A surface that mixes exposed hydrophobic side chains with acidic and basic groups poses a chemical problem: a binder must cover the former without stripping the latter of polar partners. Here that surface belongs to an archaeal HTH arsR-type domain-containing protein, and the binder is an antibody Fv, numbered sequentially along each chain. Every structure and outcome below comes from prediction, with nothing measured in an assay.

Target sequence: MRNDMGMSLGKADKIILKLLTMSERALSTYEIAKKLNLSWATANVHCYKLMSLGAISGRNEEVKIGMRRIVWTLTDAEMQKEKEDVSL

Starting antibody: VH: QVQLKESGPGLVAPSQSLSITCTVSGFNFELRNFHWVRQPPGKGLEWLGMMDIFDEASYNSALKSRLSISKDNSKSQVFLKMNSLQTDDTAMYYCASTGISPPSPIRYWGQGTSVTVSS VL: DIVMTQSPSSLAMSVGQKVTMNCKSSQSLFNSYHGKDVLAWYQQKPGQSPKLLIYFASTRYSGVPDRFIGSGSGTDFTLTISSVEAEDLADYFCQQYLSLIWTFGGGTKVEIK

In the starting model, heavy-chain L31, I53, F54 and I100 cover a hydrophobic patch that includes target L9, L17, L53 and A55. Heavy-chain D55 and E56 pair with target K14 and K18, while heavy-chain R107 pairs with target E78 and E82. Each round modifies the baseline, the best design so far.

In round one, heavy-chain I53L/I100Q/S101E is predicted to be severely damaging. The isoleucines had rested against target L17 and A55, and the serine lay near target D76, but the variant cannot be placed reliably. Lost hydrophobic contact and repulsion between carboxylates are plausible causes, though the replacements cannot be separated.

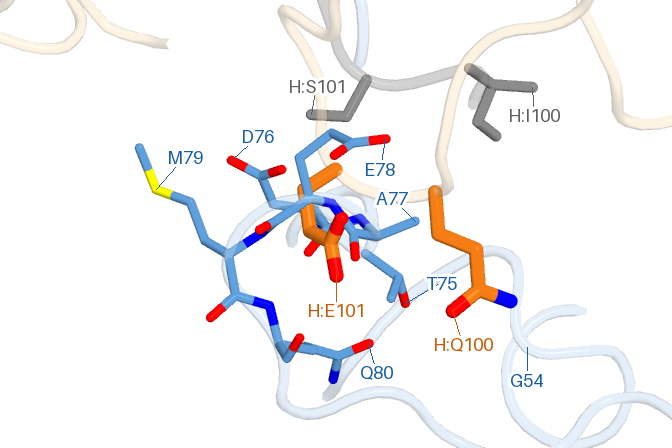
Heavy-chain I100Q/S101E is overlaid on the earlier pose near target T75, D76 and E78, with old side chains gray, new ones orange and target residues blue. Only one of the repeated predictions is pictured each time, with dashes for its possible hydrogen bonds; the text counts only contacts that most of the models share.

Heavy-chain G26D, in round two, is predicted to be tolerated, ranking about level with the baseline. The CDR-H1 glycine only grazes target D85 and V86, and the aspartate finds no lasting partner. Although the antibody repositions, this peripheral site seems to matter little, and the glycine stays.

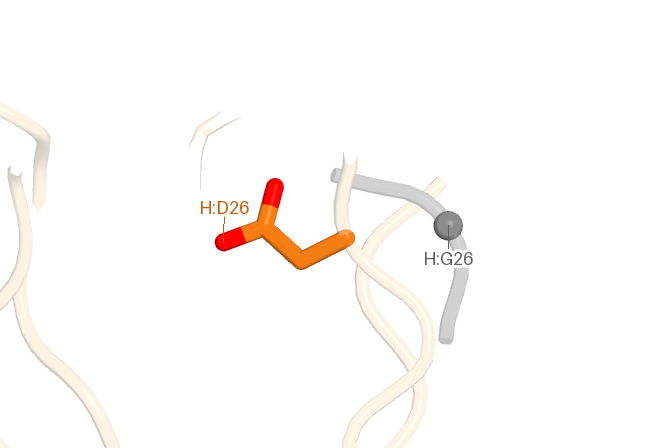
Heavy-chain G26D is shown with the old binder overlaid on the new pose, with no target residue close enough to draw.

Round three combines heavy-chain P102K with light-chain Y33N/Y61L, and the variant is predicted to bind more tightly. The CDR-H3 lysine keeps the proline's contact with target T21, the CDR-L1 asparagine largely withdraws from target E24, and the CDR-L2 leucine meets target M79. In the adjusted pose, heavy-chain R107 also reaches that methionine, while heavy-chain D55 loses its salt bridge. Better coverage of the methionine may help, but no single replacement can be credited. All three enter the baseline.

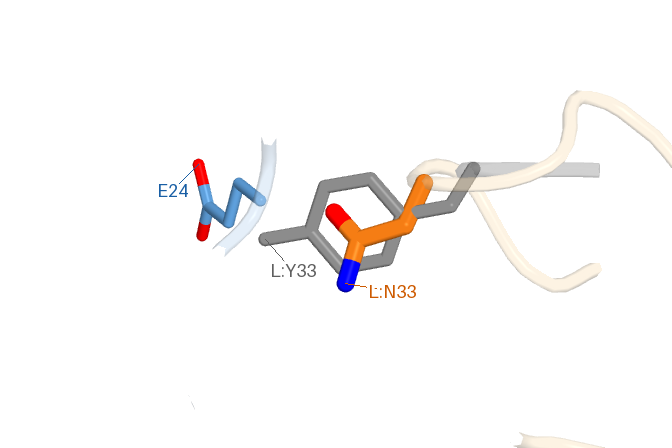
Light-chain Y33N is shown beside target E24.

Round four tests heavy-chain R107Y, which ranks higher. This CDR-H3 arginine now lies against target E78 and M79; tyrosine keeps those contacts and adds packing and a hydrogen bond with target D76. The backbone at heavy-chain I100 and S101 also bonds to that aspartate, and heavy-chain N28 to the backbone of target M7. A ring tipped with a hydroxyl seems well suited to a methionine beside a carboxylate, and the tyrosine is carried forward.

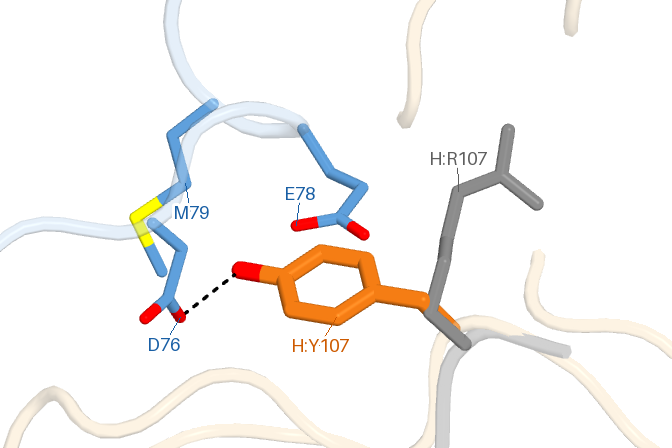
Heavy-chain R107Y is shown with target D76, E78 and M79.

With heavy-chain G99R, in round five, the antibody is predicted to bind much more weakly. Where the CDR-H3 glycine skimmed target D76, arginine reaches target A77 and Q80. The antibody moves, however, losing both the bond from the heavy-chain I100 backbone to target D76 and a salt bridge between heavy-chain R32 and target E78. The loop probably has little room for a side chain here.

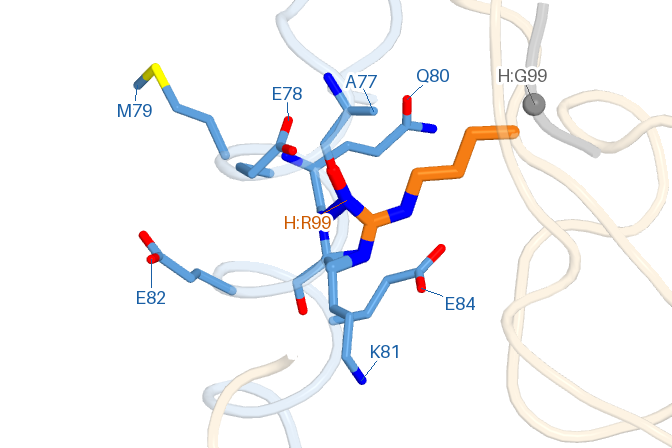
Heavy-chain G99R is shown among target residues including A77, E78 and Q80.

Heavy-chain S101V ranks lower in round six. Valine preserves contact with target L74 and T75 and the backbone bond to target D76, but lacks the hydroxyl that serine offers that carboxylate. Nearby heavy-chain S104 loses its bond to the same residue, suggesting a cooperative polar network.

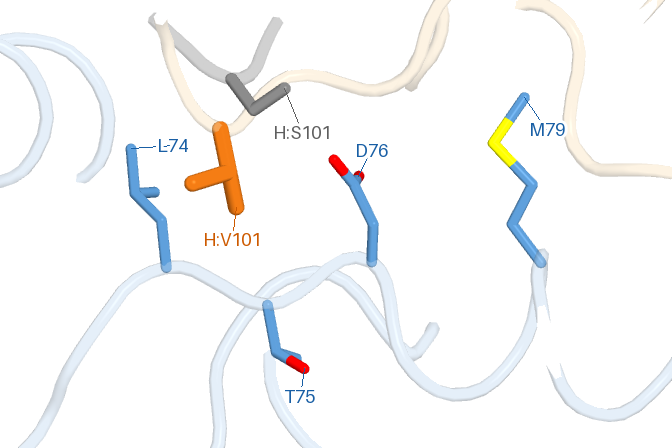
Heavy-chain S101V is shown with target L74, T75, D76 and M79.

Round seven introduces heavy-chain F27E/N28F/Y108F, and the design is far less likely to bind, by the model. In CDR-H1, the glutamate approaches the like charge of target D4, and the new phenylalanine trades asparagine's bond to target M7 for contact with target L53. In CDR-H3, position 108 lets go of target E78. Each change could contribute.

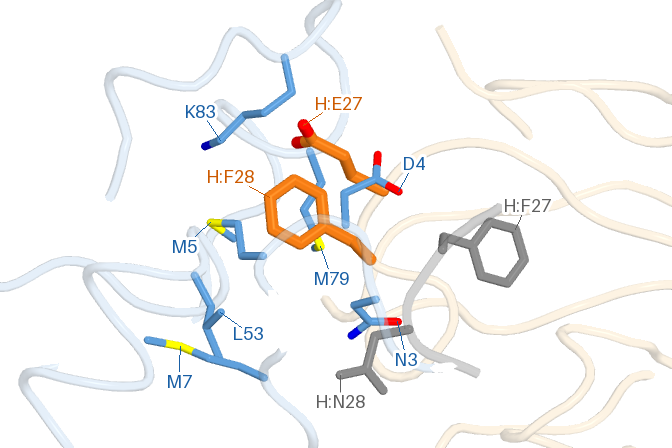
Heavy-chain F27E/N28F is shown near target D4, M7 and L53.

Heavy-chain G99D/Y108F with light-chain Y55F, in round eight, ranks far lower. The aspartate finds no stable partner, heavy-chain position 108 again leaves target E78, and light-chain position 55 leaves target M79. Both charges have now fared poorly in place of the glycine, consistent with a need for smallness, although the accompanying replacements cloud this case.

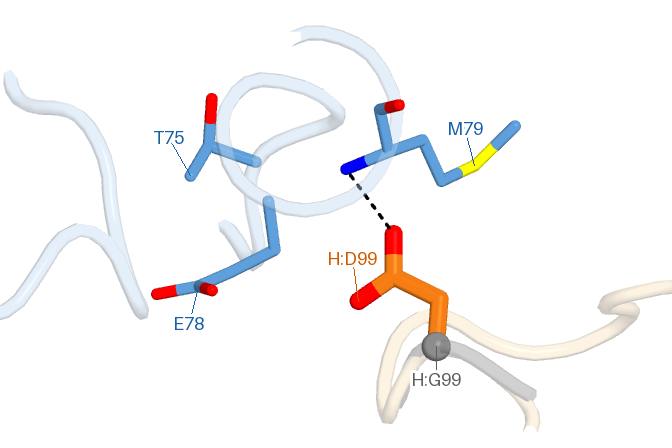
Heavy-chain G99D is shown near target T75, E78 and M79, with the old binder overlaid on the new pose.

In round nine, heavy-chain Y107V is predicted to bind more weakly. Valine still touches target E78 and M79 but cannot reach target D76, which also loses the backbone bond from heavy-chain I100. Hydrophobic contact alone appears insufficient at this position.

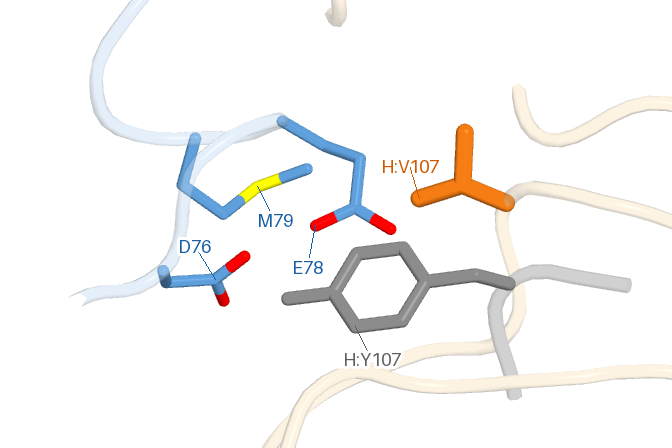
Heavy-chain Y107V is shown with target D76, E78 and M79.

Round ten pairs heavy-chain Y107T/Y108T with light-chain L61F and is predicted to be damaging. Threonine 107 bonds to target E78 but gives up target D76 and M79, while threonine 108 scarcely reaches the glutamate. The light-chain phenylalanine does meet the methionine, which the leucine no longer held. A hydroxyl on a short side chain apparently cannot substitute for tyrosine's reach, though the grouping limits that inference.

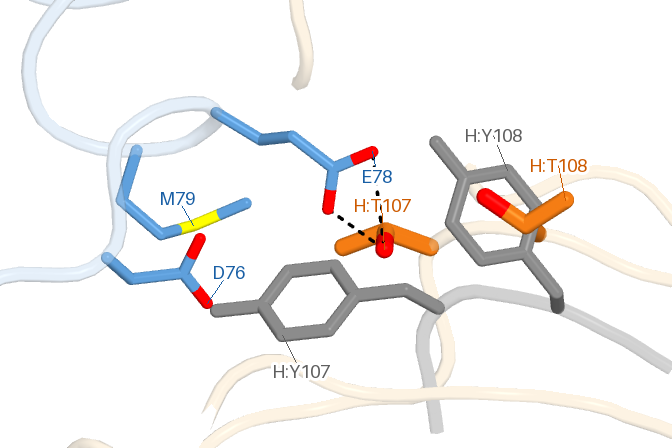
Heavy-chain Y107T/Y108T is shown with target D76, E78 and M79.

Light-chain Y55F, tested alone in round eleven, is predicted to be advantageous and joins the baseline. Both rings at this framework position lie against target M79, so the contacts do not explain the gain. Removing a hydroxyl may lower the cost of burial beside the methionine. The result also suggests that the heavy-chain replacements drove the loss in round eight.

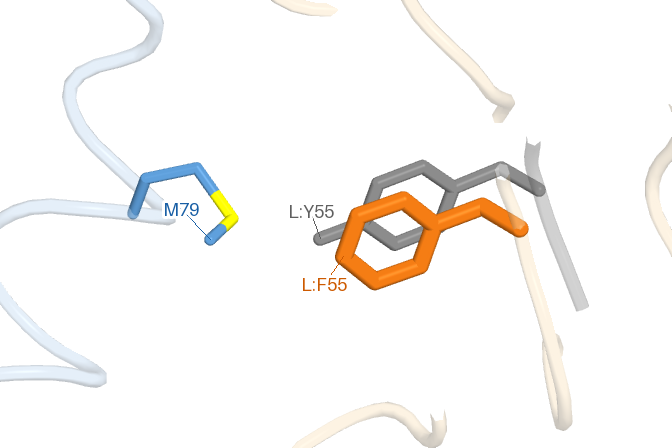
Light-chain Y55F is shown beside target M79.

In round twelve, heavy-chain R32N is predicted to bind far more weakly. The CDR-H1 salt bridge to target E78 gives way to a hydrogen bond with target E84, and the displaced antibody loses bonds to target M7 and D76. Arginine's length and charge probably help fix the orientation.

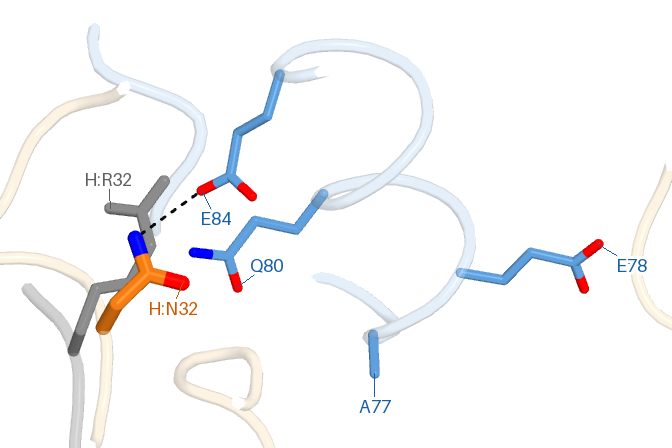
Heavy-chain R32N is shown with target A77, E78, Q80 and E84.

Round thirteen combines heavy-chain N28F/R32N with light-chain L61Y, and it ranks much lower. The phenylalanine spreads across target M7, S8, L9 and L53, and the light-chain tyrosine bonds to target E78. Yet the salt bridge and the bond to the target M7 backbone are gone. Since heavy-chain R32N is costly alone, the other replacements are hard to judge.

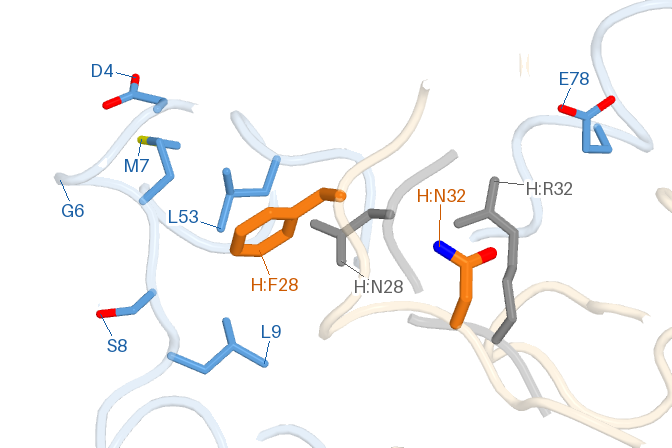
Heavy-chain N28F/R32N is shown near target M7, L9, L53 and E78.

Heavy-chain I100L, in round fourteen, makes binding less likely, by the model. Leucine retains the backbone bond to target D76 but loses isoleucine's contact with target A55, and heavy-chain S101 slips off target T75. Because the side chains are isomers, shape is the likely explanation.

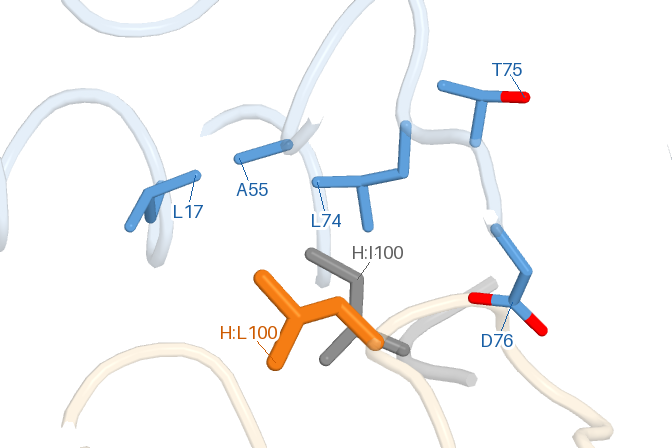
Heavy-chain I100L is shown among target L17, A55, L74, T75 and D76.

Round fifteen joins heavy-chain S104L/Y107I to light-chain L61Y and is predicted to be strongly damaging. The new leucine meets target M79, the isoleucine keeps only target E78, and the light-chain tyrosine merely brushes that glutamate. Both heavy-chain replacements remove hydroxyls bonded to target D76, plausibly leaving its charge poorly satisfied.

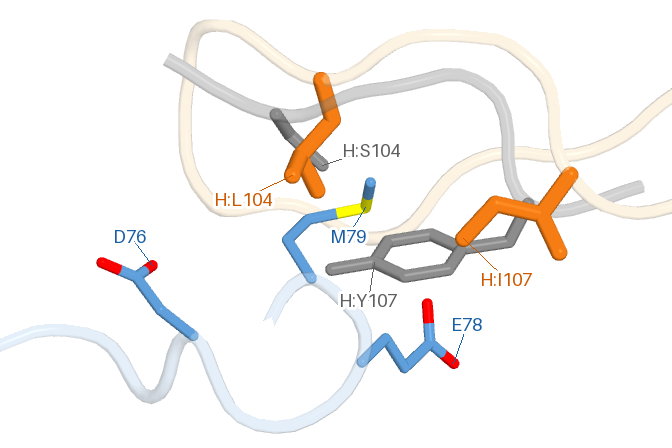
Heavy-chain S104L/Y107I is shown with target D76, E78 and M79.

The best design is therefore the baseline from round eleven, carrying heavy-chain P102K/R107Y and light-chain Y33N/Y55F/Y61L. It ranks far above the start, and its interface is predicted with confidence.

Final antibody: VH: QVQLKESGPGLVAPSQSLSITCTVSGFNFELRNFHWVRQPPGKGLEWLGMMDIFDEASYNSALKSRLSISKDNSKSQVFLKMNSLQTDDTAMYYCASTGISKPSPIYYWGQGTSVTVSS VL: DIVMTQSPSSLAMSVGQKVTMNCKSSQSLFNSNHGKDVLAWYQQKPGQSPKLLIFFASTRLSGVPDRFIGSGSGTDFTLTISSVEAEDLADYFCQQYLSLIWTFGGGTKVEIK

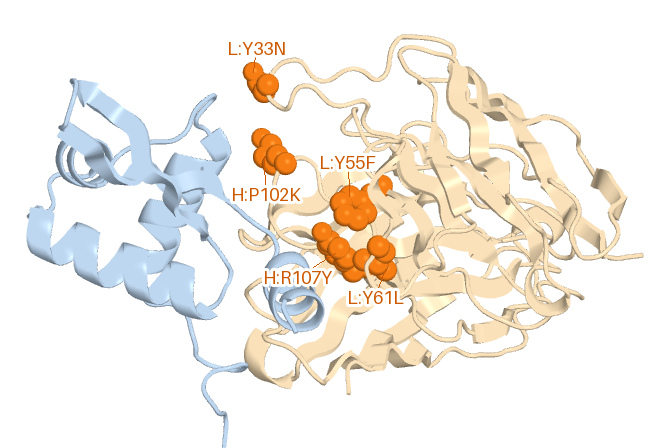
The final complex is shown with the target pale blue, the binder pale orange and side chains that differ from the start as orange spheres.

For this target, the predictions favor a CDR-H3 that surrounds target D76 with hydrogen-bond donors: serines at heavy-chain 101 and 104, tyrosine at 107, and the backbone at 100 and 101. They favor arginine at heavy-chain 32 for target E78, isoleucine at heavy-chain 100 against target A55, and aromatic rings at heavy-chain 107 and light-chain 55 over target M79, the latter without a hydroxyl. Heavy-chain L31, I53 and F54 continue to cover the hydrophobic patch, flanked by polar contacts from heavy-chain N28, E30 and E56, though none of these is tested alone. The predictions disfavor replacing heavy-chain G99 with a charged residue, shortening the side chains at heavy-chain 32 or 107, and trading the hydroxyls around target D76 for hydrophobic bulk.